# Design review of a minibinder against a cyanobacterial putative restriction endonuclease domain

The binder covered an exposed strand edge and an adjoining hydrophobic face on its target, a putative restriction endonuclease domain-containing protein from Cyanophyceae.

Target sequence: MITTVERRYSLDEYRAIEEKAEGRNEYHDGEIVPMPGGSLNHSRIGSNIFAFLKFLLRDSKFEPINSDLRLWIPEYKRGLYPDVMVFDGEPQLNENRSDEVLNPTVIIELLSPSTADYDRKGKFRMYRSISSFCEYLLVEQDEIFI

Starting binder, 80 residues: DVDDLLAALLDALDDDDDDDVEFEFTIGGKRILTLDYWPKNSSLFEYMLELIAFIARYFADDDDDDDDDDDIDVSIKRER

Folding the sequences together gives this model.
């Protein structure tokens, strides 16, 4: 059995790795955590929700953004990729970067069986540290049902 | 039915302003949507109702008709 090697990465090291990565990785206060790939159903549901929000909010101050944008949570030193974020007005960029945002008001996540039990309460607690945060929507998906 | 879902949600919001309220929406006993926090007096409120209706219809309008007996239910949990 090979003992795991715990290496801690600075935020700058993570950013460099993430820029070259083919998949997405979350950042957890020094730890780089691979994200699982999405299923066809995950992609369809996410795209439908996003398209609906884009149309629904088109004349409002609210702006939906898909999962290509990294959420930075300073209190927990976490970099995450929620499936959809909604912003009240202009997104605030972290450190004048183009790829990290600070201030979603709504976070929407599509849950798989592997993530539903593990992240729900922890993610909610982290999101509540964001002063703009008002609402967390969890949409269940099932590999067979959806 | 989606209209019944929205009515139950609106009724629950009249009774509770607490940010710790969690709403769970189920079809056939299976959870499909969980909502934490609800911005009752924000301009976002009506948009979020429409989003919830959209999501509920998405799951209720599955092409498999064999499960038409499964009704959409709303449960409310405090202190989340």
């Amino acid at each position: 059995m090979i003992t795991t090697v715990e290496r801690r990465y600075s935020l700058d090291e993570y950013r460099a790795i993430e820029e070259k990565a083919e998949g997405r990785n979350e950042y957890h206060d020094g730890e780089i955590v691979p994200m699982p790939g999405g299923s066809l159903n995950h992609s369809r549901i996410g795209s439908n929700i996003f398209a609906f929000l884009k149309f629904l909010l088109r004349d409002s101050k609210f702006e939906p953004i898909n999962s290509d944008l990294r959420l930075w949570i300073p209190e927990y030193k976490r970099g995450l990729y929620p499936d959809v974020m909604v912003f009240d007005g202009e997104p605030q960029l972290n450190e004048n970067r183009s790829d990290e945002v600070l201030n979603p008001t709504v976070i929407i996540e599509l849950l798989s069986p592997s993530t539903a039990d593990y992240d729900r309460k922890g993610k909610f607690r982290m999101y509540r540290s964001i002063s703009s945060f008002c609402e967390y929507l969890l949409v269940e998906q099932d590999e067979i049902f959806i | 039915d989606v209209d019944d879902l929205l009515a139950a949600l609106l009724d629950a919001l009249d009774d509770d302003d607490d940010d710790d309220v969690e709403f769970e929406f189920t079809i056939g006993g299976k959870r499909i949507l969980t909502l934490d926090y609800w911005p009752k007096n924000s301009s976002l409120f009506e948009y979020m109702l429409e989003l919830i209706a959209f999501i509920a219809r998405y799951f209720a309008d599955d092409d498999d008709d064999d499960d038409d007996d499964d009704d959409i239910d709303v449960s409310i949990k405090r202190e989340r």

The binder's second strand paired with the target backbone at Tyr136, Leu138 and Glu140. Its second helix lay across target Ile49, Phe52, Leu53, Leu56, Phe62 and Leu137, while salt bridges reached target Arg120 and Arg128.

All structures and binding effects here, however plausible, were computed rather than measured. Each trial modified the best design so far, called the template, and was compared with it. All substitutions were in the binder.

## 1. Tyr37Trp + Met48Glu + Arg80Tyr

Tyr37Trp + Met48Glu + Arg80Tyr ranked lower than the starting design. The variant could not be placed reliably, leaving its contacts unknown. Binder Tyr37 had touched target Phe124, Phe133 and Cys134, while binder Arg80 had no lasting partner. Binder Met48 had rested on target Val106 and Glu135, so a glutamate there may have suffered both burial and repulsion.

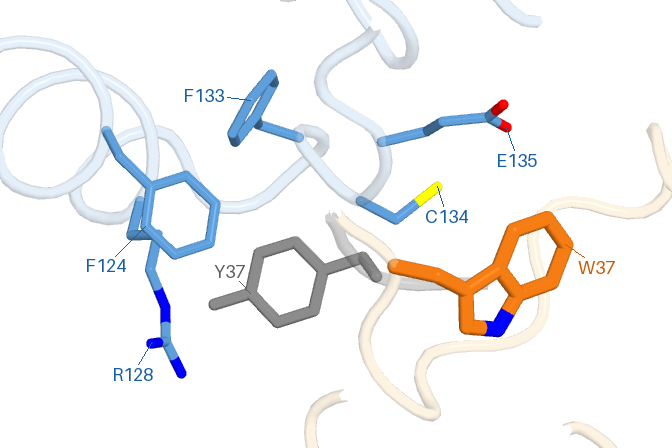
Tyr37Trp near target Phe124, Phe133 and Cys134, with the old side chain gray, the new one orange and target residues blue. Dashes in these pictures mark polar contacts in a single prediction; the text goes by what most predictions agree on, which may be fewer bonds.

## 2. Ile32Leu + Leu35Ile + Leu44Pro

Ile32Leu + Leu35Ile + Leu44Pro was expected to hurt. Again, no dependable complex emerged. Binder Leu44 had covered target Phe62, and proline, which lacks a backbone NH, may have disturbed the helix there. The milder substitutions both fell in the pairing strand and could also have contributed.

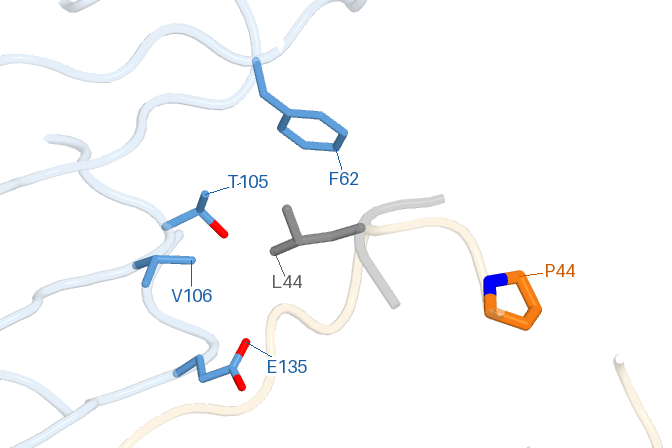
Leu44Pro, laid onto the earlier design's pose, near target Phe62, Thr105 and Val106.

## 3. Asp36Asn + Trp38His + Ser43Glu

Asp36Asn + Trp38His + Ser43Glu brought a predicted gain and became the template. Binder Trp38 had leaned on target Glu135, whereas the histidine formed a backbone hydrogen bond with target Cys134. Binder Glu43 settled against target Phe62, which the serine had only grazed, and binder Asn36 kept the aspartate's contacts. Longer strand pairing plausibly helped, although binder Tyr37 lost its original packing.

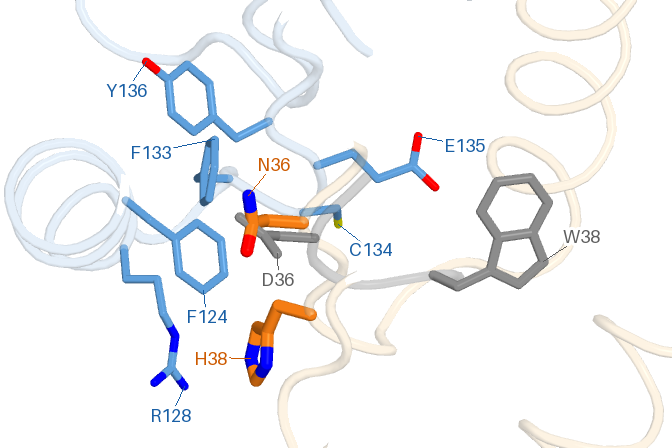
Asp36Asn + Trp38His beside target Phe124, Cys134 and Tyr136.

## 4. Leu33Val + Leu51Met + Ile55Asp

With Leu33Val + Leu51Met + Ile55Asp, the design was expected to be a weaker binder. Binder Ile55 had packed against target Ile49 and Val139, but aspartate held neither. Binder Met51 lost target Ile49 and Leu137, and binder Val33 traded target Leu137 for Val139. Thinner packing and an acid facing a nonpolar patch were the likely costs.

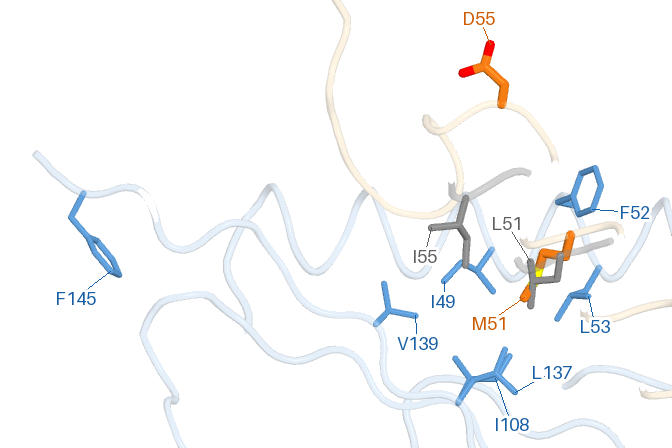
Leu51Met + Ile55Asp opposite target Ile49, Phe52, Leu137 and Val139.

## 5. Asp20Asn + Leu35Phe

Asp20Asn + Leu35Phe ranked about level with the template, which was kept. Binder Asn20 gave up the aspartate's salt bridge to target Arg128, suggesting that this pair was dispensable. Binder Phe35 met the same target residues as leucine, Glu135 and Leu137, so the larger ring found no new partner.

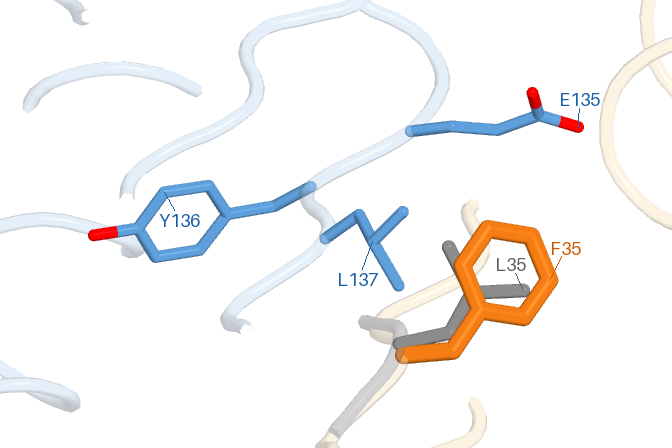
Leu35Phe alongside target Glu135, Tyr136 and Leu137.

## 6. Pro39Arg + Phe54Trp

Pro39Arg + Phe54Trp produced a large predicted gain and was carried forward. Binder Pro39 had lacked a stable contact in the template. Arginine paired its backbone with target Cys134 and also hydrogen-bonded to the main chain of target Ser131 and Phe133, supplying donors that proline lacks.

In the helix, binder Phe54 had touched only target Phe52, while the broader tryptophan also reached target Asn48, Ile49 and Ile146. Both the loop's anchoring and the wider packing could explain the gain, and neither was tested alone.

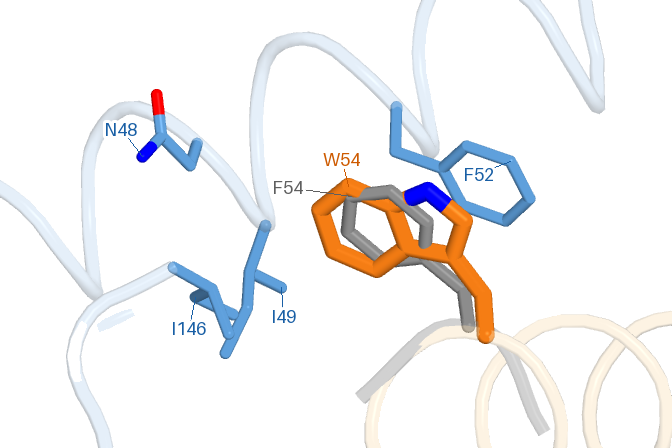
Phe54Trp with target Asn48, Ile49, Phe52 and Ile146.

## 7. Leu33Met + Ile55Lys + Tyr58Ile

Leu33Met + Ile55Lys + Tyr58Ile was expected to make little difference and was not adopted. Binder Met33 preserved contact with target Leu137 and Val139, and binder residue 58 moved from target Ile146 to Phe145. Binder Lys55 left target Ile49, lay along Val139 and hydrogen-bonded to the Glu140 backbone. Its long chain may have carried the charge clear of the nonpolar patch, as aspartate could not.

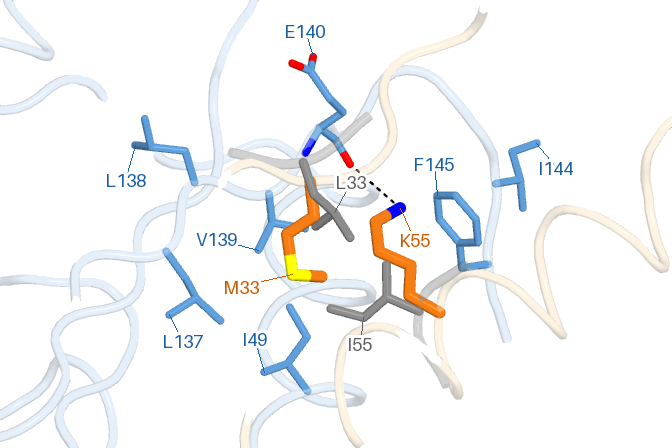
Leu33Met + Ile55Lys near target Ile49, Leu137, Val139 and Glu140.

## 8. Arg31Tyr + Leu35Gln + Asn36His

Arg31Tyr + Leu35Gln + Asn36His gave a predicted loss. Binder Tyr31 touched target Gln141 but forfeited the arginine's salt bridge to target Glu140. Binder Gln35 hydrogen-bonded to target Glu135, and binder His36 retained the asparagine's contacts. Nearby, binder Leu33 came away from target Leu137 and Val139. The lost packing and bridge may have outweighed the new polar contacts.

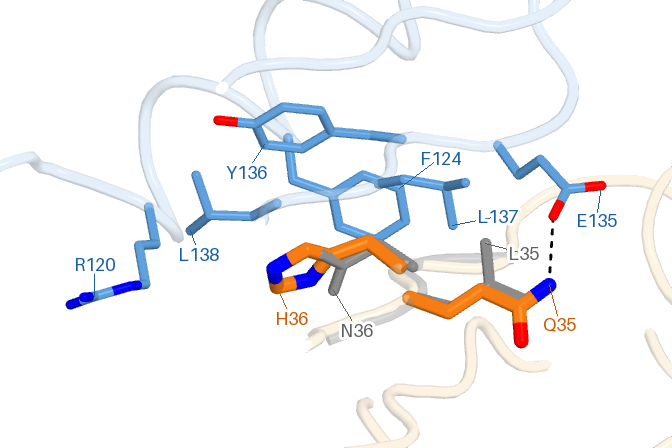
Leu35Gln + Asn36His beside target Phe124, Glu135, Tyr136 and Leu137.

## 9. Tyr37Arg + Ile55Leu + Asp63His

Tyr37Arg + Ile55Leu + Asp63His was expected to help, and the variant became the template. Binder Arg37 kept the tyrosine's packing against target Glu135 and added a salt bridge to it. Binder Leu55 still met target Ile49, and binder His63 reached target Ile146 from a previously unengaged position. Charge pairing was a plausible contributor, though it was not isolated.

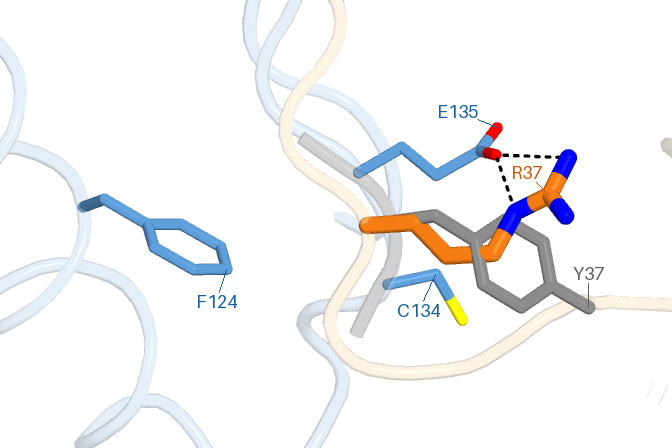
Tyr37Arg with target Phe124, Cys134 and Glu135.

## 10. Asn36Phe + Phe59Ala

After Asn36Phe + Phe59Ala, the ranking hardly moved and the template stood. Binder Phe36 kept the backbone bond to target Tyr136 and extended its packing to target Arg120 and Leu138. Alanine at binder position 59 surrendered the ring's contacts with target Ile45, Val139 and Gln141. The effects may have cancelled, or both may have been small.

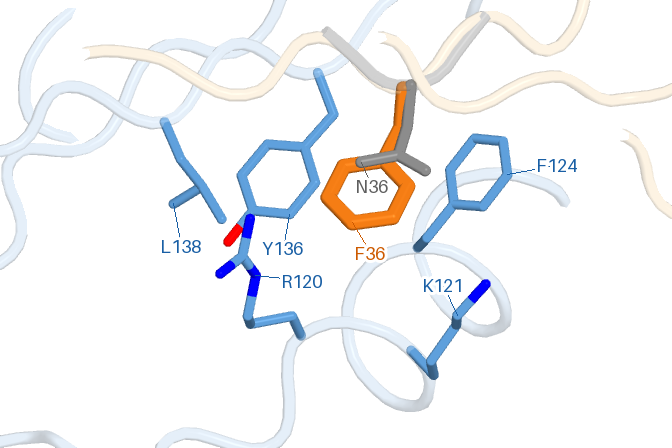
Asn36Phe among target Arg120, Phe124, Tyr136 and Leu138.

## 11. Lys30Thr + Leu51Trp

Lys30Thr + Leu51Trp yielded no clear predicted change and was set aside. Binder Trp51 retained target Phe52, Leu53 and Leu137 and added Ile49, Leu56 and Ile108. Binder Lys30 had only brushed the target, and threonine found no partner. Meanwhile, the binder strand lost hydrogen bonds to target Glu140 and Gln141, perhaps offsetting the fuller packing.

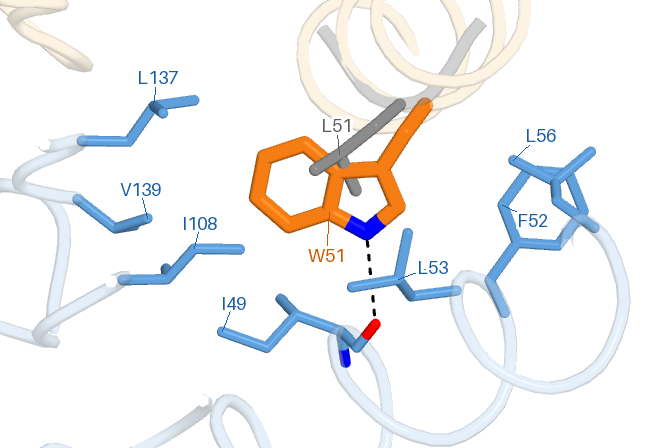
Leu51Trp among target Ile49, Phe52, Leu53, Ile108 and Leu137.

## 12. Leu33Gln + Leu44Tyr

Leu33Gln + Leu44Tyr ranked far lower. Binder Leu33 had rested on target Val139, whereas glutamine turned to target Arg120 and paired its backbone with target Leu138. The binder shifted, with its Arg31 replacing its Ile32 as the backbone partner of target Glu140. Binder Tyr44 kept target Phe62 and added Val106. A polar residue on the strand's hydrophobic side may have upset the register, though the bulkier tyrosine could have contributed.

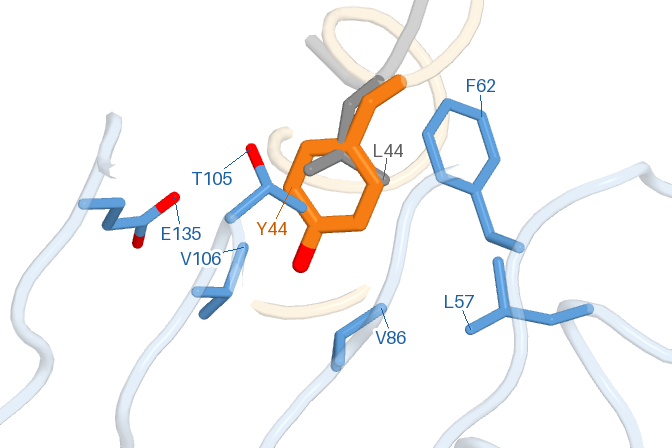
Leu44Tyr near target Phe62, Val86 and Val106.

## 13. Asn36Leu + Phe59Ala + Asp62Ala

Asn36Leu + Phe59Ala + Asp62Ala was expected neither to help nor to hurt, leaving the template in place. Binder Leu36 reproduced the asparagine's contacts with target Phe124 and Tyr136. Binder Ala59 again lost the ring's packing, while binder Ala62 sat more firmly against target Phe145. The ring thus seemed expendable even without an aromatic at binder position 36.

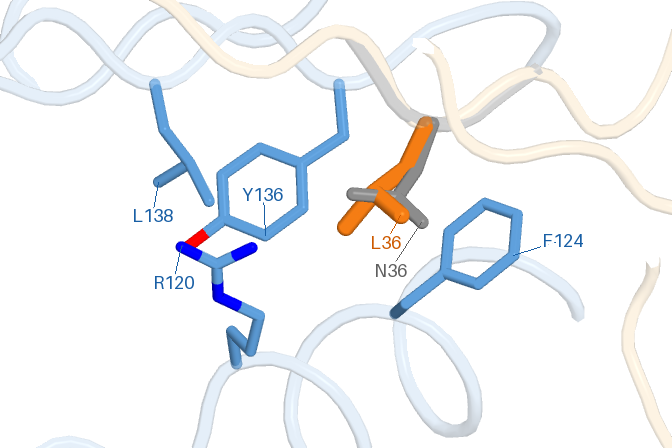
Asn36Leu beside target Phe124, Tyr136 and Leu138.

## 14. Leu33Gln + Glu50Phe + Leu55Lys

The Leu33Gln + Glu50Phe + Leu55Lys variant was expected to be a much weaker binder. Its placement was too uncertain to assign contacts. The replaced residues had touched target Val139, Leu56 and Ile49, respectively. Because binder Lys55 had been tolerated in trial 7, suspicion fell on Leu33Gln, shared with trial 12. Making both positions polar may have compounded the damage.

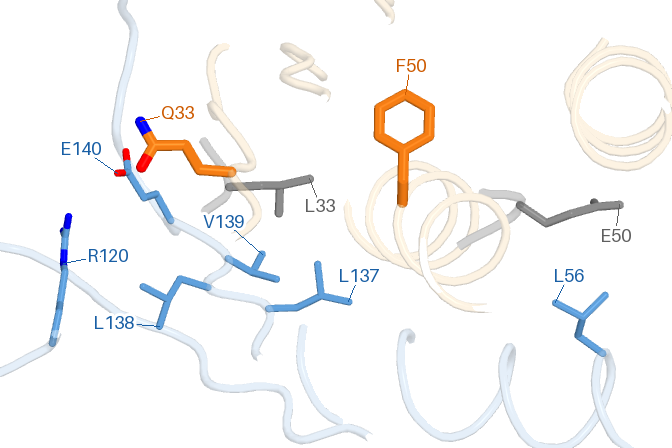
Leu33Gln + Glu50Phe with target Leu56, Arg120 and Val139.

## 15. Arg39Glu + Glu43Gln + Asp62Glu

Arg39Glu + Glu43Gln + Asp62Glu ranked about the same and was not retained. Binder Glu39 lost the bonds to target Ser131 and Phe133 but kept the backbone pairing with Cys134, suggesting that main chain mattered more than charge here. Binder Gln43 replaced a salt bridge to target Lys61 with a hydrogen bond, and binder Glu62 made no persistent contact.

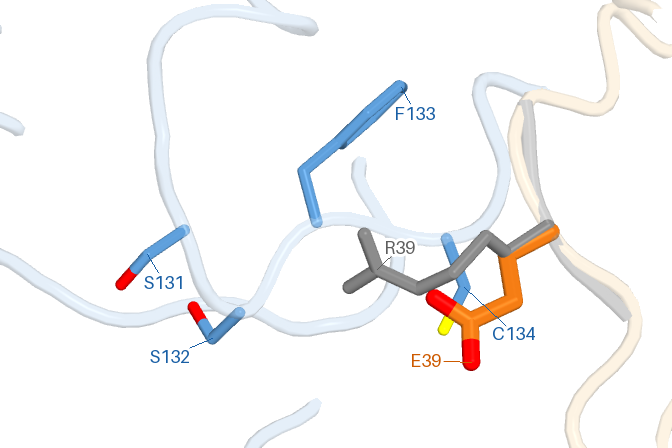
Arg39Glu next to target Ser131, Phe133 and Cys134.

## 16. Glu43Asp + Phe59His

With Glu43Asp + Phe59His, predicted binding was essentially unchanged, and the template stayed. The shorter acid still bridged to target Lys61 and touched target Phe62. Binder His59 lost the phenylalanine's packing and only skimmed target Glu143, Ile144 and Phe145, again implying that little depended on this position.

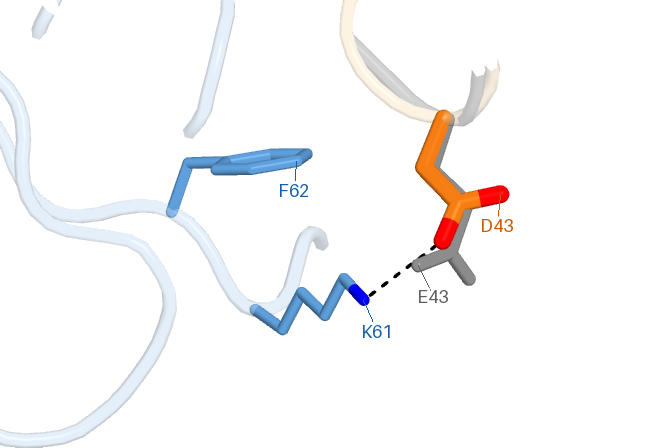
Glu43Asp beside target Lys61 and Phe62.

## 17. Asn41Tyr + Tyr47Val + Asp62Val

Asn41Tyr + Tyr47Val + Asp62Val ranked alongside the template and did not replace it. Binder Tyr41 kept a hydrogen bond to target Asp88 and added packing that included target Phe62, Thr105 and Cys134. Binder Val47 held target Leu56 and Leu57 but lost Ser60 and Phe62, while binder Val62 met target Phe145. Contact gained in the loops may have balanced that lost from the helix.

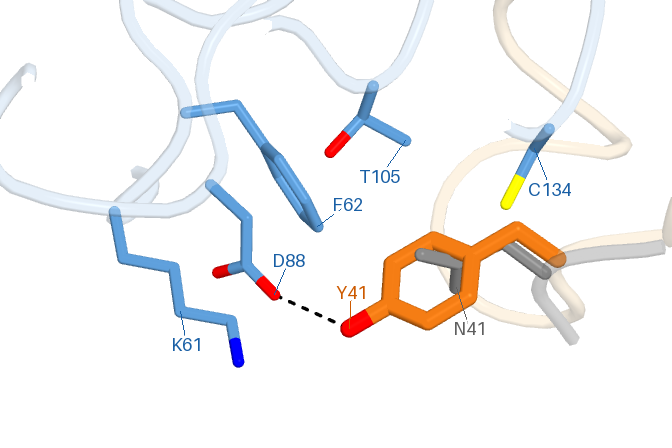
Asn41Tyr among target Phe62, Asp88, Thr105 and Cys134.

## The resulting design

The best design came from trial 9 and was expected to be a much stronger binder than the start, with a confidently predicted interface. It carried Asp36Asn + Tyr37Arg + Trp38His + Pro39Arg + Ser43Glu + Phe54Trp + Ile55Leu + Asp63His.

Final sequence: DVDDLLAALLDALDDDDDDDVEFEFTIGGKRILTLNRHRKNSELFEYMLELIAWLARYFADDHDDDDDDDDIDVSIKRER

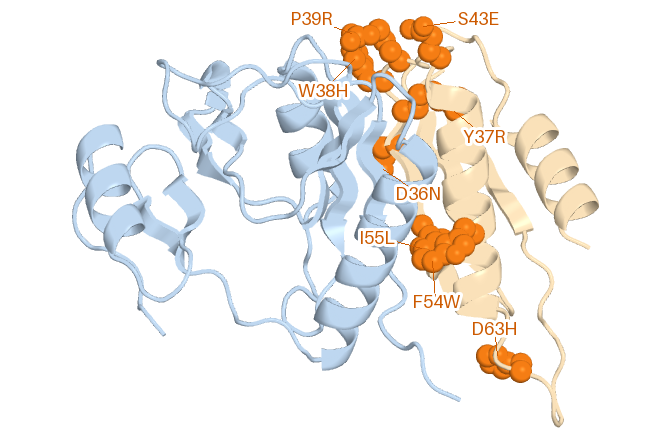
The whole final complex, with the target pale blue, the binder pale orange and side chains that differ from the start as orange spheres.

## What this target wants from a binder

The predictions favored a strand and adjoining loop paired with the target backbone from Cys134 to Gln141, through binder positions 32, 34, 36, 38 and 39. Substitutions always came in groups, so individual preferences remained inferences. On the binder, histidine at 38 and removal of proline at 39 accompanied longer pairing, while position 36 accepted asparagine, leucine or phenylalanine. Binder positions 33 and 35 appeared to need hydrophobic side chains over target Val139 and Leu137. Binder arginines at 31 and 37 complemented target Glu140 and Glu135.

On the helix, the predictions favored a largely nonpolar face of binder Leu44, Tyr47, Met48, Leu51 and Leu55, with Trp54 spanning target Asn48, Ile49 and Phe52. Extra bulk at binder 41 or 51 brought no evident benefit, and binder 59 and 62 were permissive.

The clearest thing to avoid was glutamine at binder 33, present in both large predicted losses. Acids at binder 48 or 55, proline or tyrosine at 44, and glutamine at 35 combined with loss of Arg31 also appeared only in lower-ranked designs.